# Tuning a minibinder against V-type proton ATPase subunit E

A lone histidine marks this site on V-type proton ATPase subunit E. It sits on a helix, within a surface that mixes hydrophobic and aromatic side chains with polar and charged ones.

Target sequence: MTDLNNLTSKVLEEKKASLQEEIDQAEQEVADEVATFEEEAAEQFEADKKAALEKIEREKDIQQNSIKIEERNEILSLKQDYIKRILDEAQTKMNETSDDVVKQFAEQTLPQFEGAGQMTLTLGEHSQNALTSDWVDQQAVSGLELTVSDETIANEAGFVLEQKGIEYNFLFSELLEAHRSQYIAEINQKLF

Starting binder, 63 residues: SMTEAEARRLFRELFEALAAFVDAGDDEILLRVLQYSIAPPEYDFEANGGETPEFPSPQARLR

The two are predicted to dock like this:
């Protein structure tokens, strides 16, 4: 009886040890699977985080560049509006100028046409009484013969000289307008 | 002849005179604006490795 009980107990102890080995091995396999899952999840989280930060940074750069372009365009628009206002207001005031200014201006320009021969002088409407035929006859420009036209140029101050289909334009608005692009360049350096 | 910097200074002076004319309406200022508009400064851009700038001038124009 005692030997049979000892044998039976030994078989049971060996069976328990074998089953415990299987349990330990299964628990280790589960632990390994959890560790692998956690490692893969951490790697995926860091990859997703990096991708999200890169996307945010790219979107920020795009937005910053867009704001800079809008600001530059607004500054350019303000500068152009200022130039336009000054030129428009100047032209309005030039149409109110005295005949003496037109005479002095003509006295400074006509000598450039010495020896040109016959030319036609056409006045702007706002200067129509400034340069008379009597005034023209008093000018002593060698080799220049001027005929004052009966026609005027509407809404202009100053004058035009013409010879053989070539116009020499001294209209005040045209003189100012010719400098528009240069005014913009110089103002960009000075005002802003 | 003048430098490029001096030519640019003259264009700024022209615009400043124009703005002053807008403010005051003075005939003397207007005449100075007109004189600047037809007598651009002498600047030899060719001697400085450039082209002569096109200043506004009452040059010949076809109809």
């Amino acid at each position: 009886m005692t030997d049979l009980n000892n044998l039976t107990s030994k078989v049971l102890e060996e069976k328990k040890a074998s089953l415990q080995e299987e349990i330990d091995q299964a628990e280790q396999e589960v632990a390994d699977e959890v560790a692998t899952f956690e490692e893969e999840a951490a790697e995926q989280f860091e990859a997703d985080k990096k991708a999200a930060l890169e996307k945010i940074e790219r979107e920020k750069d795009i937005q910053q560049n867009s704001i800079k372009i809008e600001e530059r365009n607004e500054i350019l628009s303000l500068k152009q509006d200022y130039i336009k206002r000054i030129l428009d207001e100047a032209q309005t005031k030039m149409n109110e100028t005295s005949d003496d200014v037109v005479k002095q201006f003509a006295e400074q320009t006509l000598p450039q046409f010495e020896g040109a021969g016959q030319m036609t002088l056409t006045l702007g409407e706002h200067s129509q009484n400034a340069l008379t035929s009597d005034w023209v006859d008093q000018q002593a420009v060698s080799g220049l013969e001027l005929t004052v036209s009966d026609e005027t140029i509407a809404n202009e101050a100053g004058f035009v000289l013409e010879q053989k289909g070539i116009e020499y334009n001294f209209l005040f608005s045209e003189l100012l307008e010719a400098h528009r692009s240069q005014y913009i360049a110089e103002i960009n350096q000075k005002l802003f | 002849s003048m430098t490029e910097a001096e030519a640019r200074r003259l264009f700024r002076e022209l615009f400043e005179a124009l703005a002053a004319f807008v403010d005051a309406g003075d005939d003397e200022i207007l005449l100075r604006v007109l004189q600047y508009s037809i007598a651009p400064p002498e600047y030899d851009f060719e001697a400085n490795g450039g082209e002569t700038p096109e200043f506004p001038s009452p040059q010949a124009r076809l109809r």

That histidine is the target's H179. The binder's first helix lies against it and against target I86, A90 and Y183, while its second helix covers target V101, F105 and L175. All structures here are computed, and every effect on binding is a model's judgement rather than a measurement. Each candidate edits the current lead, the best binder so far, and is compared with it.

## 1. F11→R

In the binder's first helix, F11 rests against target H179 and Q182. With F11→R, predicted binding goes up, and this candidate becomes the current lead.

R11 keeps only the Q182 contact, and binder F15 trades target Y82 for E186. A flexible, charged side chain probably suits this polar patch better than a ring.

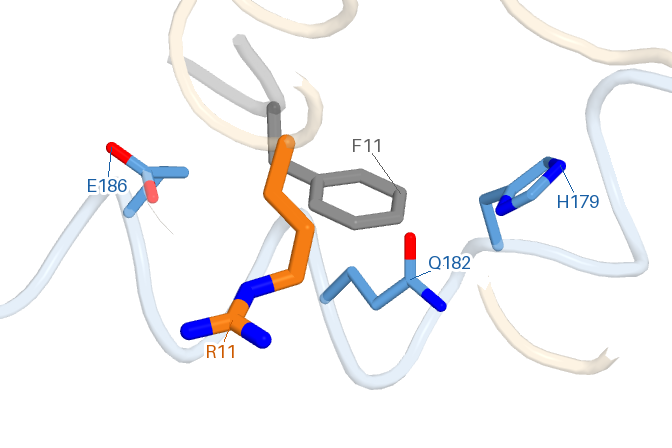
F11→R beside target H179, Q182 and E186, with the old side chain gray, the new one orange and target residues blue. Dashes in these pictures mark polar contacts in a single prediction; some don't hold up in repeat predictions, and the text doesn't count them.

## 2. P56→H

Binder P56 lies in a loop and has no lasting target contact. Built from the current lead, the P56→H variant is predicted to bind neither more strongly nor more weakly, so proline stays.

H56 finds no partner either. Nearby loop residues gain hydrogen bonds to target Q108 and Q112, without evident benefit.

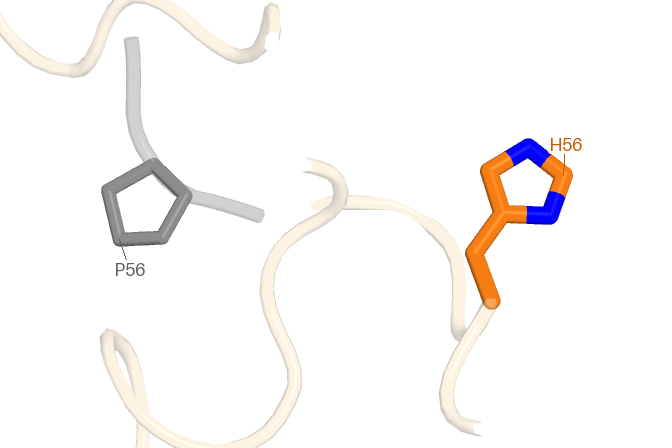
P56→H, with the old binder laid onto the new pose and no target residue near enough to draw.

## 3. F21→V

The ring of binder F21, in the first helix, lies across target A90, K93 and M94. Should the binder carry F21→V, its affinity is expected to fall sharply. Phenylalanine stays.

The variant cannot be placed reliably on the target, so its contacts are unknown. Valine is probably too short to cover this surface, and it also favors helices less.

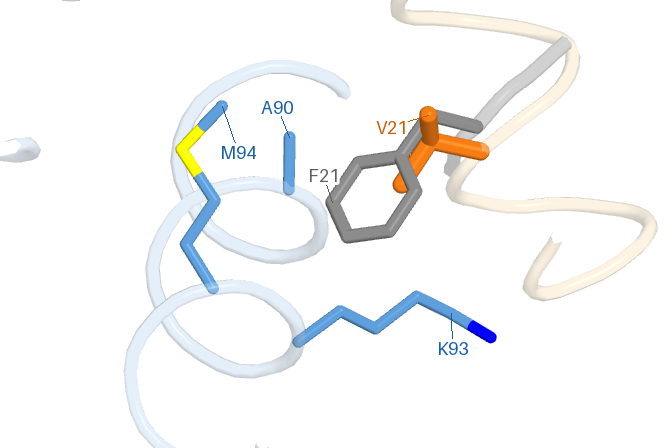
F21→V with target A90, K93 and M94.

## 4. A19→V + P40→L

Neither binder A19, in the first helix, nor P40, in the second, touches the target consistently. With A19→V + P40→L, modelled binding improves, and both edits are carried forward.

V19 grazes target I86, and L40 settles against H179. Added nonpolar contact or a more regular helix without proline may help, but neither edit can be credited alone.

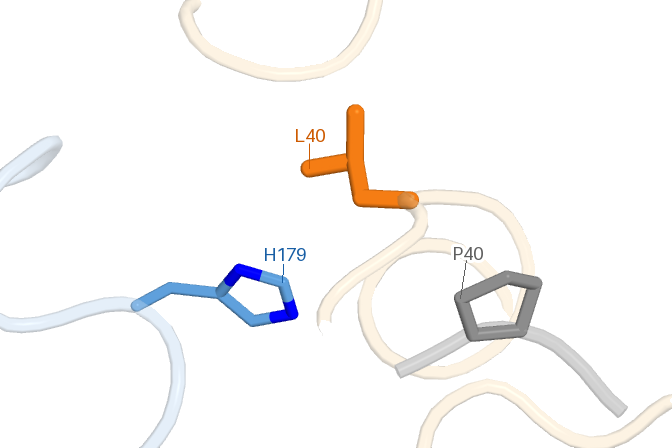
P40→L near target H179, with the old binder laid onto the new pose.

## 5. E16→Y

Binder E16, in the first helix, only brushes target K190. When E16→Y is tried, binding holds steady in the model, and the edit is left behind.

Tyrosine brushes the same lysine, suggesting that a negative charge is not essential here.

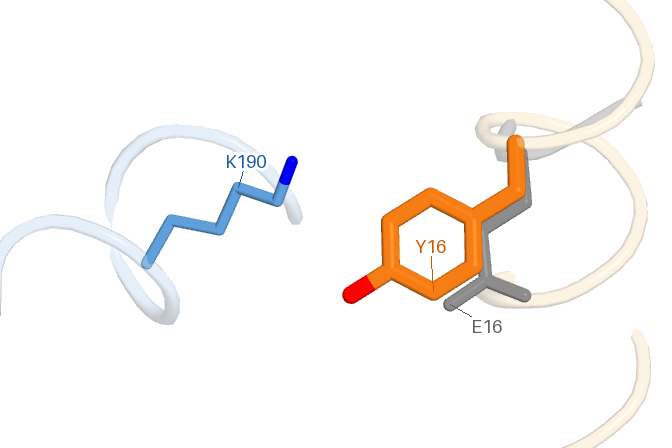
E16→Y beside target K190.

## 6. F55→V

Binder F55 is a loop residue with no regular target partner. Predicted affinity after F55→V stands level with that of the current lead, which is kept.

V55 also makes no lasting contact. Binder L40 loses its hold on target H179, hinting that this contact is dispensable.

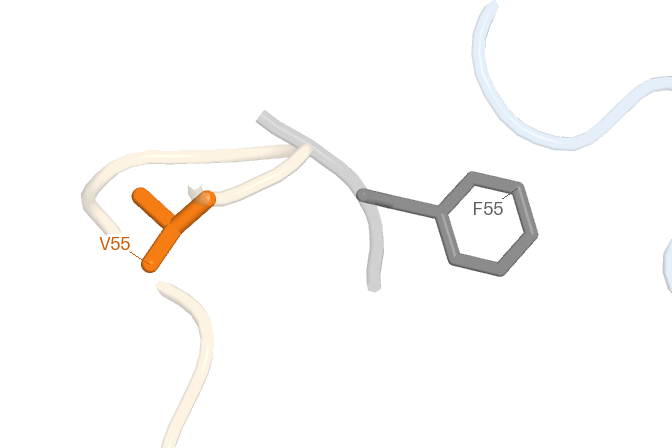
F55→V, with the old binder laid onto the new pose and no target residue within drawing range.

## 7. L40→Y

In the second helix, binder L40 leans on target H179. With L40→Y, predicted binding goes down, so leucine remains.

Y40 merely skims the histidine, although binder E16 gains a salt bridge to target K190. The larger, stiffer ring may fit this spot less comfortably than leucine.

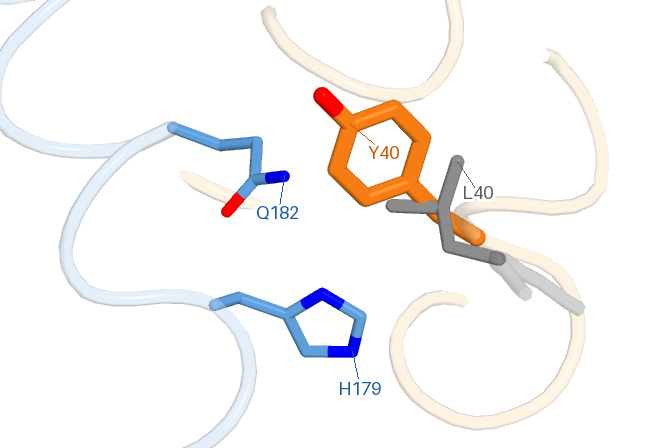
L40→Y with target H179 and Q182.

## 8. F55→E

This edit puts a charge in place of binder F55, which has no steady hold on the target. The F55→E variant is computed to be neither a stronger nor a weaker binder, and it is set aside.

Glutamate stays unengaged too. Aromatic, branched and acidic side chains all fare alike here, so the position probably contributes little.

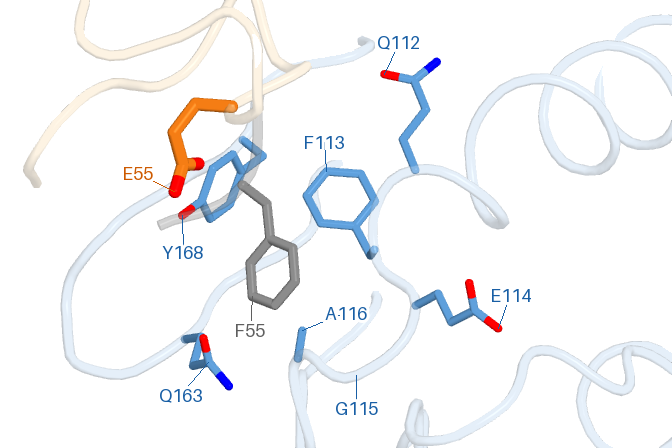
F55→E with nearby target residues including Q112, F113, Q163 and Y168.

## 9. E54→A + R63→H

Binder E54, in the loop, has no stable contact, while the terminal R63 lies against target E167. Should the binder carry both edits, its affinity is expected to hold steady. Neither is retained.

A54 grazes target Y168, H63 lets go of E167, and the binder shifts its pose. The contacts do not reveal whether these effects are small or cancel out.

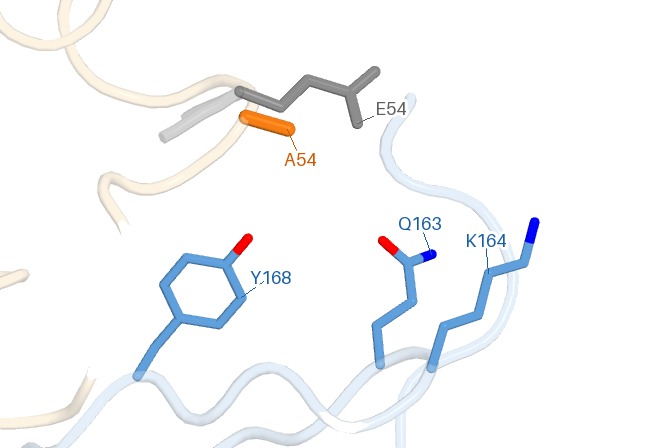
E54→A with target Q163, K164 and Y168.

## 10. P56→V

In the current lead, loop residue P56 just reaches target Q112. As for P56→V, modelled binding is unaffected, and the lead stands.

Valine loses that faint contact. Like the histidine variant, it suggests that this position tolerates change.

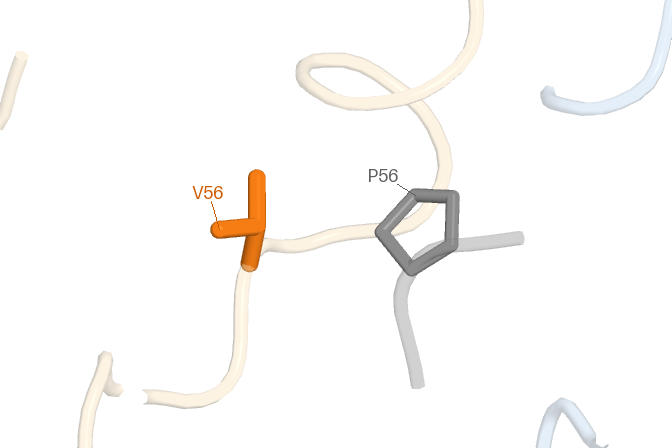
P56→V, with the old binder laid onto the new pose and no target residue close enough to show.

## 11. R11→Y + R12→A

In the first helix, binder R11 meets target Q182 and binder R12 meets target E186. When R11→Y + R12→A is tried, binding drops in the model, so both arginines stay.

Y11 contacts target H179 and Q182, as phenylalanine did, while A12 hardly reaches E186. Losing positive charge near that glutamate is a plausible cause, though the two edits cannot be separated.

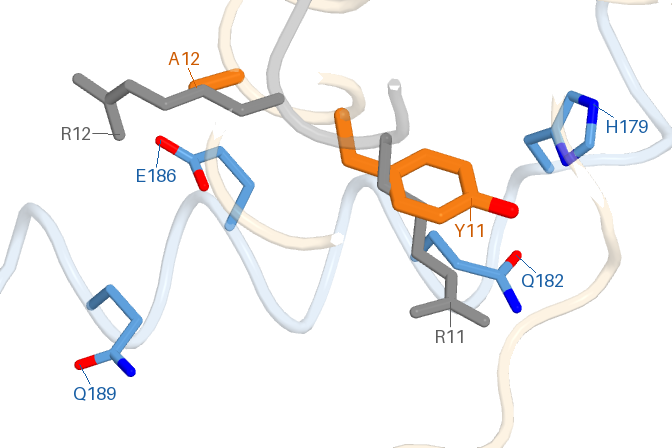
R11→Y + R12→A with target H179, Q182, E186 and Q189.

## 12. P41→S

Binder P41 sits in the second helix without a steady target contact. Predicted affinity after P41→S stands above that of the current lead, and the candidate takes its place.

S41 hydrogen-bonds to target H179, which binder L40 no longer contacts. Binder E16 gains a salt bridge to target K190, and binder Q59 meets target Y168 and F170. Serine's hydroxyl likely helps by pairing with the histidine, and removing proline may also relax the backbone.

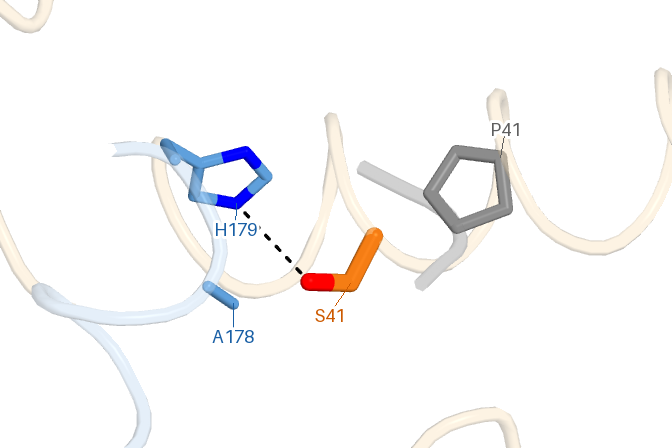
P41→S beside target A178 and H179.

## 13. D27→L

Binder D27, early in the second helix, hydrogen-bonds to target T97 and S98 and touches V101. With D27→L, predicted binding goes down, and aspartate is kept.

Leucine reaches the same residues, but its side chain cannot form hydrogen bonds. The target's hydroxyl groups appear to need a polar partner.

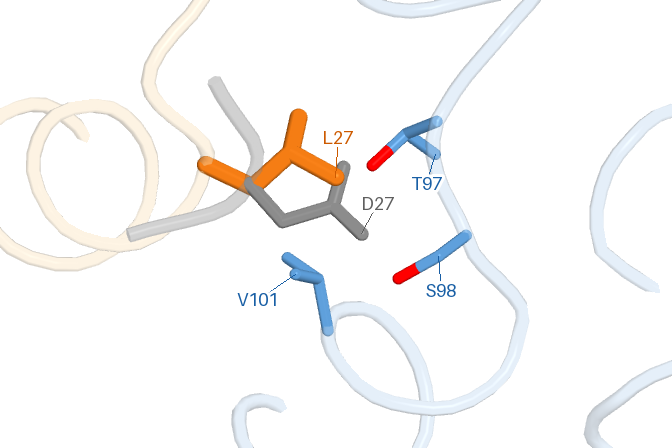
D27→L with target T97, S98 and V101.

## 14. A24→T

Binder A24, late in the first helix, makes no persistent target contact. The A24→T variant is predicted to be neither the stronger nor the weaker binder, so alanine remains.

Threonine gains no partner. The salt bridge from binder E16 to target K190 disappears, again suggesting that it matters little.

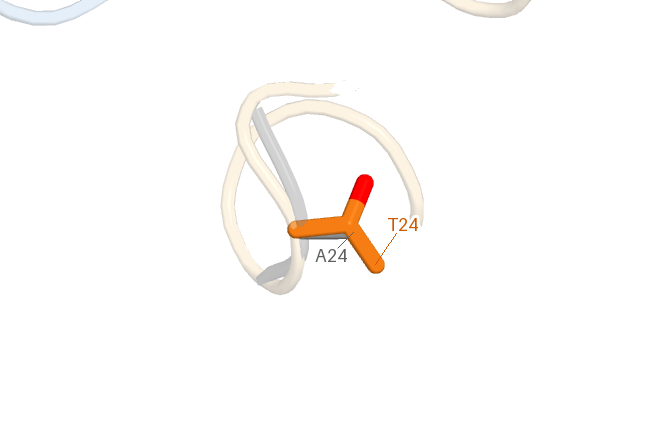
A24→T, with no target residue near enough to draw.

## 15. V33→I + L62→V

Binder V33, in the second helix, rests on target L176, and binder L62, in the short strand, skims target G165 and I166. Should the binder carry V33→I + L62→V, its predicted affinity holds steady. The lead is unchanged.

I33 only grazes L176, and V62 grazes G165. Target L175 gains contact with binder L34 and S37 but loses binder I38, an exchange that may balance out.

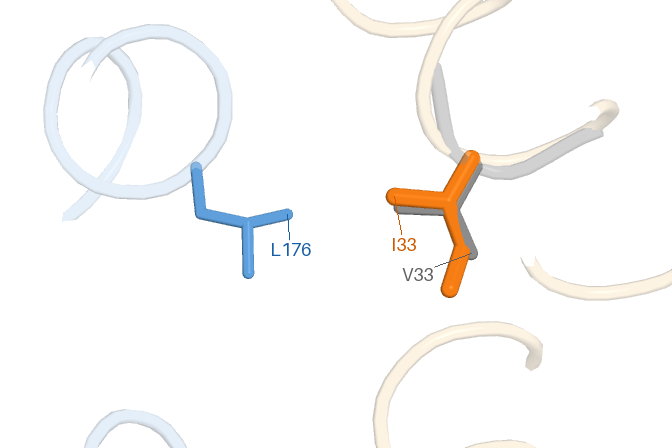
V33→I beside target L176.

## 16. L31→W

Binder L31, in the second helix, sits against target Q104 and F105. With L31→W, computed binding is unaffected, and leucine stays.

Tryptophan also reaches target Q108, but binder L34, Q35 and I38 each lose some packing. The large ring may gain surface at its neighbors' expense.

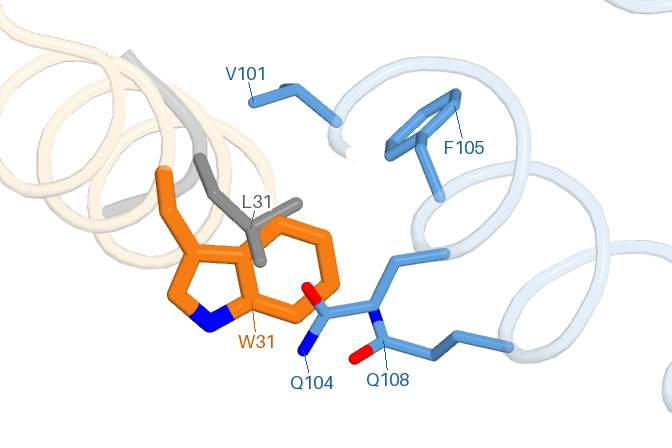
L31→W with target V101, Q104, F105 and Q108.

## 17. I38→P

From the second helix, binder I38 nestles among target F105, F170 and L175. When I38→P is tried, binding drops steeply in the model, and the edit is discarded.

P38 holds none of these contacts, and the first helix's contacts rearrange as well. Proline probably does double harm, removing hydrophobic bulk and breaking a backbone hydrogen bond within the helix.

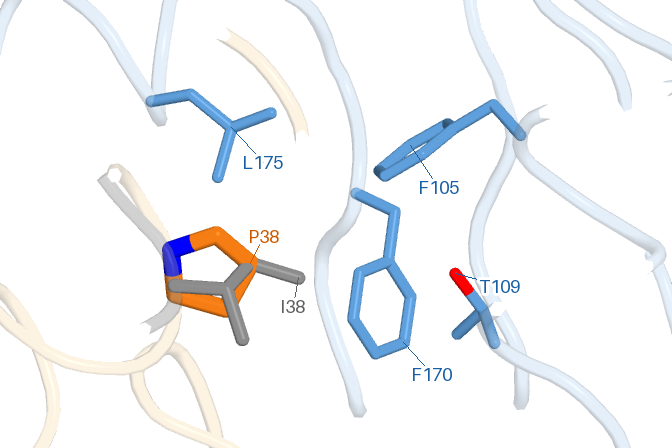
I38→P with target F105, T109, F170 and L175.

## 18. L62→P

In the binder's strand, L62 lightly touches target G165 and I166. Predicted affinity after L62→P stands above that of the current lead, so the edit is adopted.

P62 only brushes G165, while binder P56 now rests on target I166. These contacts explain little. Proline may stiffen the tail in a shape that suits the target's strand, something valine, in candidate 15, would do less well.

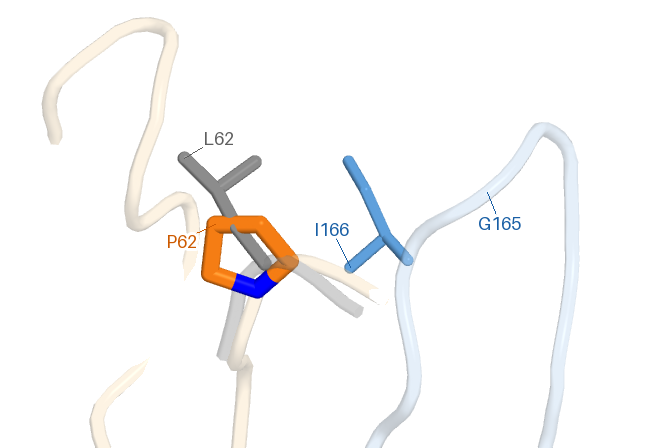
L62→P with target G165 and I166.

## What the target asks of a binder

The best design overall is candidate 18, carrying F11→R + A19→V + P40→L + P41→S + L62→P. Its predicted binding is far better than that of the start, and its interface is modelled with confidence.

Final sequence: SMTEAEARRLRRELFEALVAFVDAGDDEILLRVLQYSIALSEYDFEANGGETPEFPSPQARPR

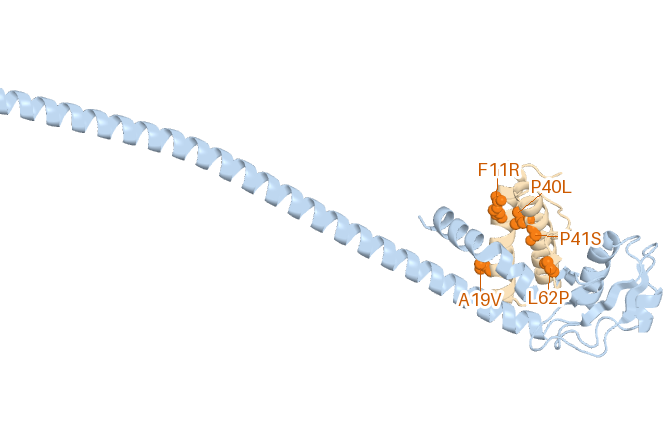
The whole final complex, with the target pale blue, the binder pale orange and side chains that differ from the start as orange spheres.

The predictions favor large hydrophobic anchors on both binder helices: F21 against target A90, K93 and M94, and I38 against target F105, F170 and L175. Binder L14, F15, L18, V22, L30 and L34 extend this face, though no candidate edits them.

Around that core, they favor polar partners for polar target groups: binder R11 and R12 by target Q182 and E186, binder D27 by target T97 and S98, and binder S41 by target H179. Leucine is preferred to tyrosine at binder position 40. Proline is favored at 62, where the flanking binder residues R61 and R63 form backbone hydrogen bonds with target E167 and G165.

The predictions argue against shrinking binder F21 to valine, putting proline at 38, making 27 nonpolar or removing the arginines at 11 and 12 together. The edits tried at binder positions 16, 24, 31, 33, 54 to 56 and 63 bring no predicted gain.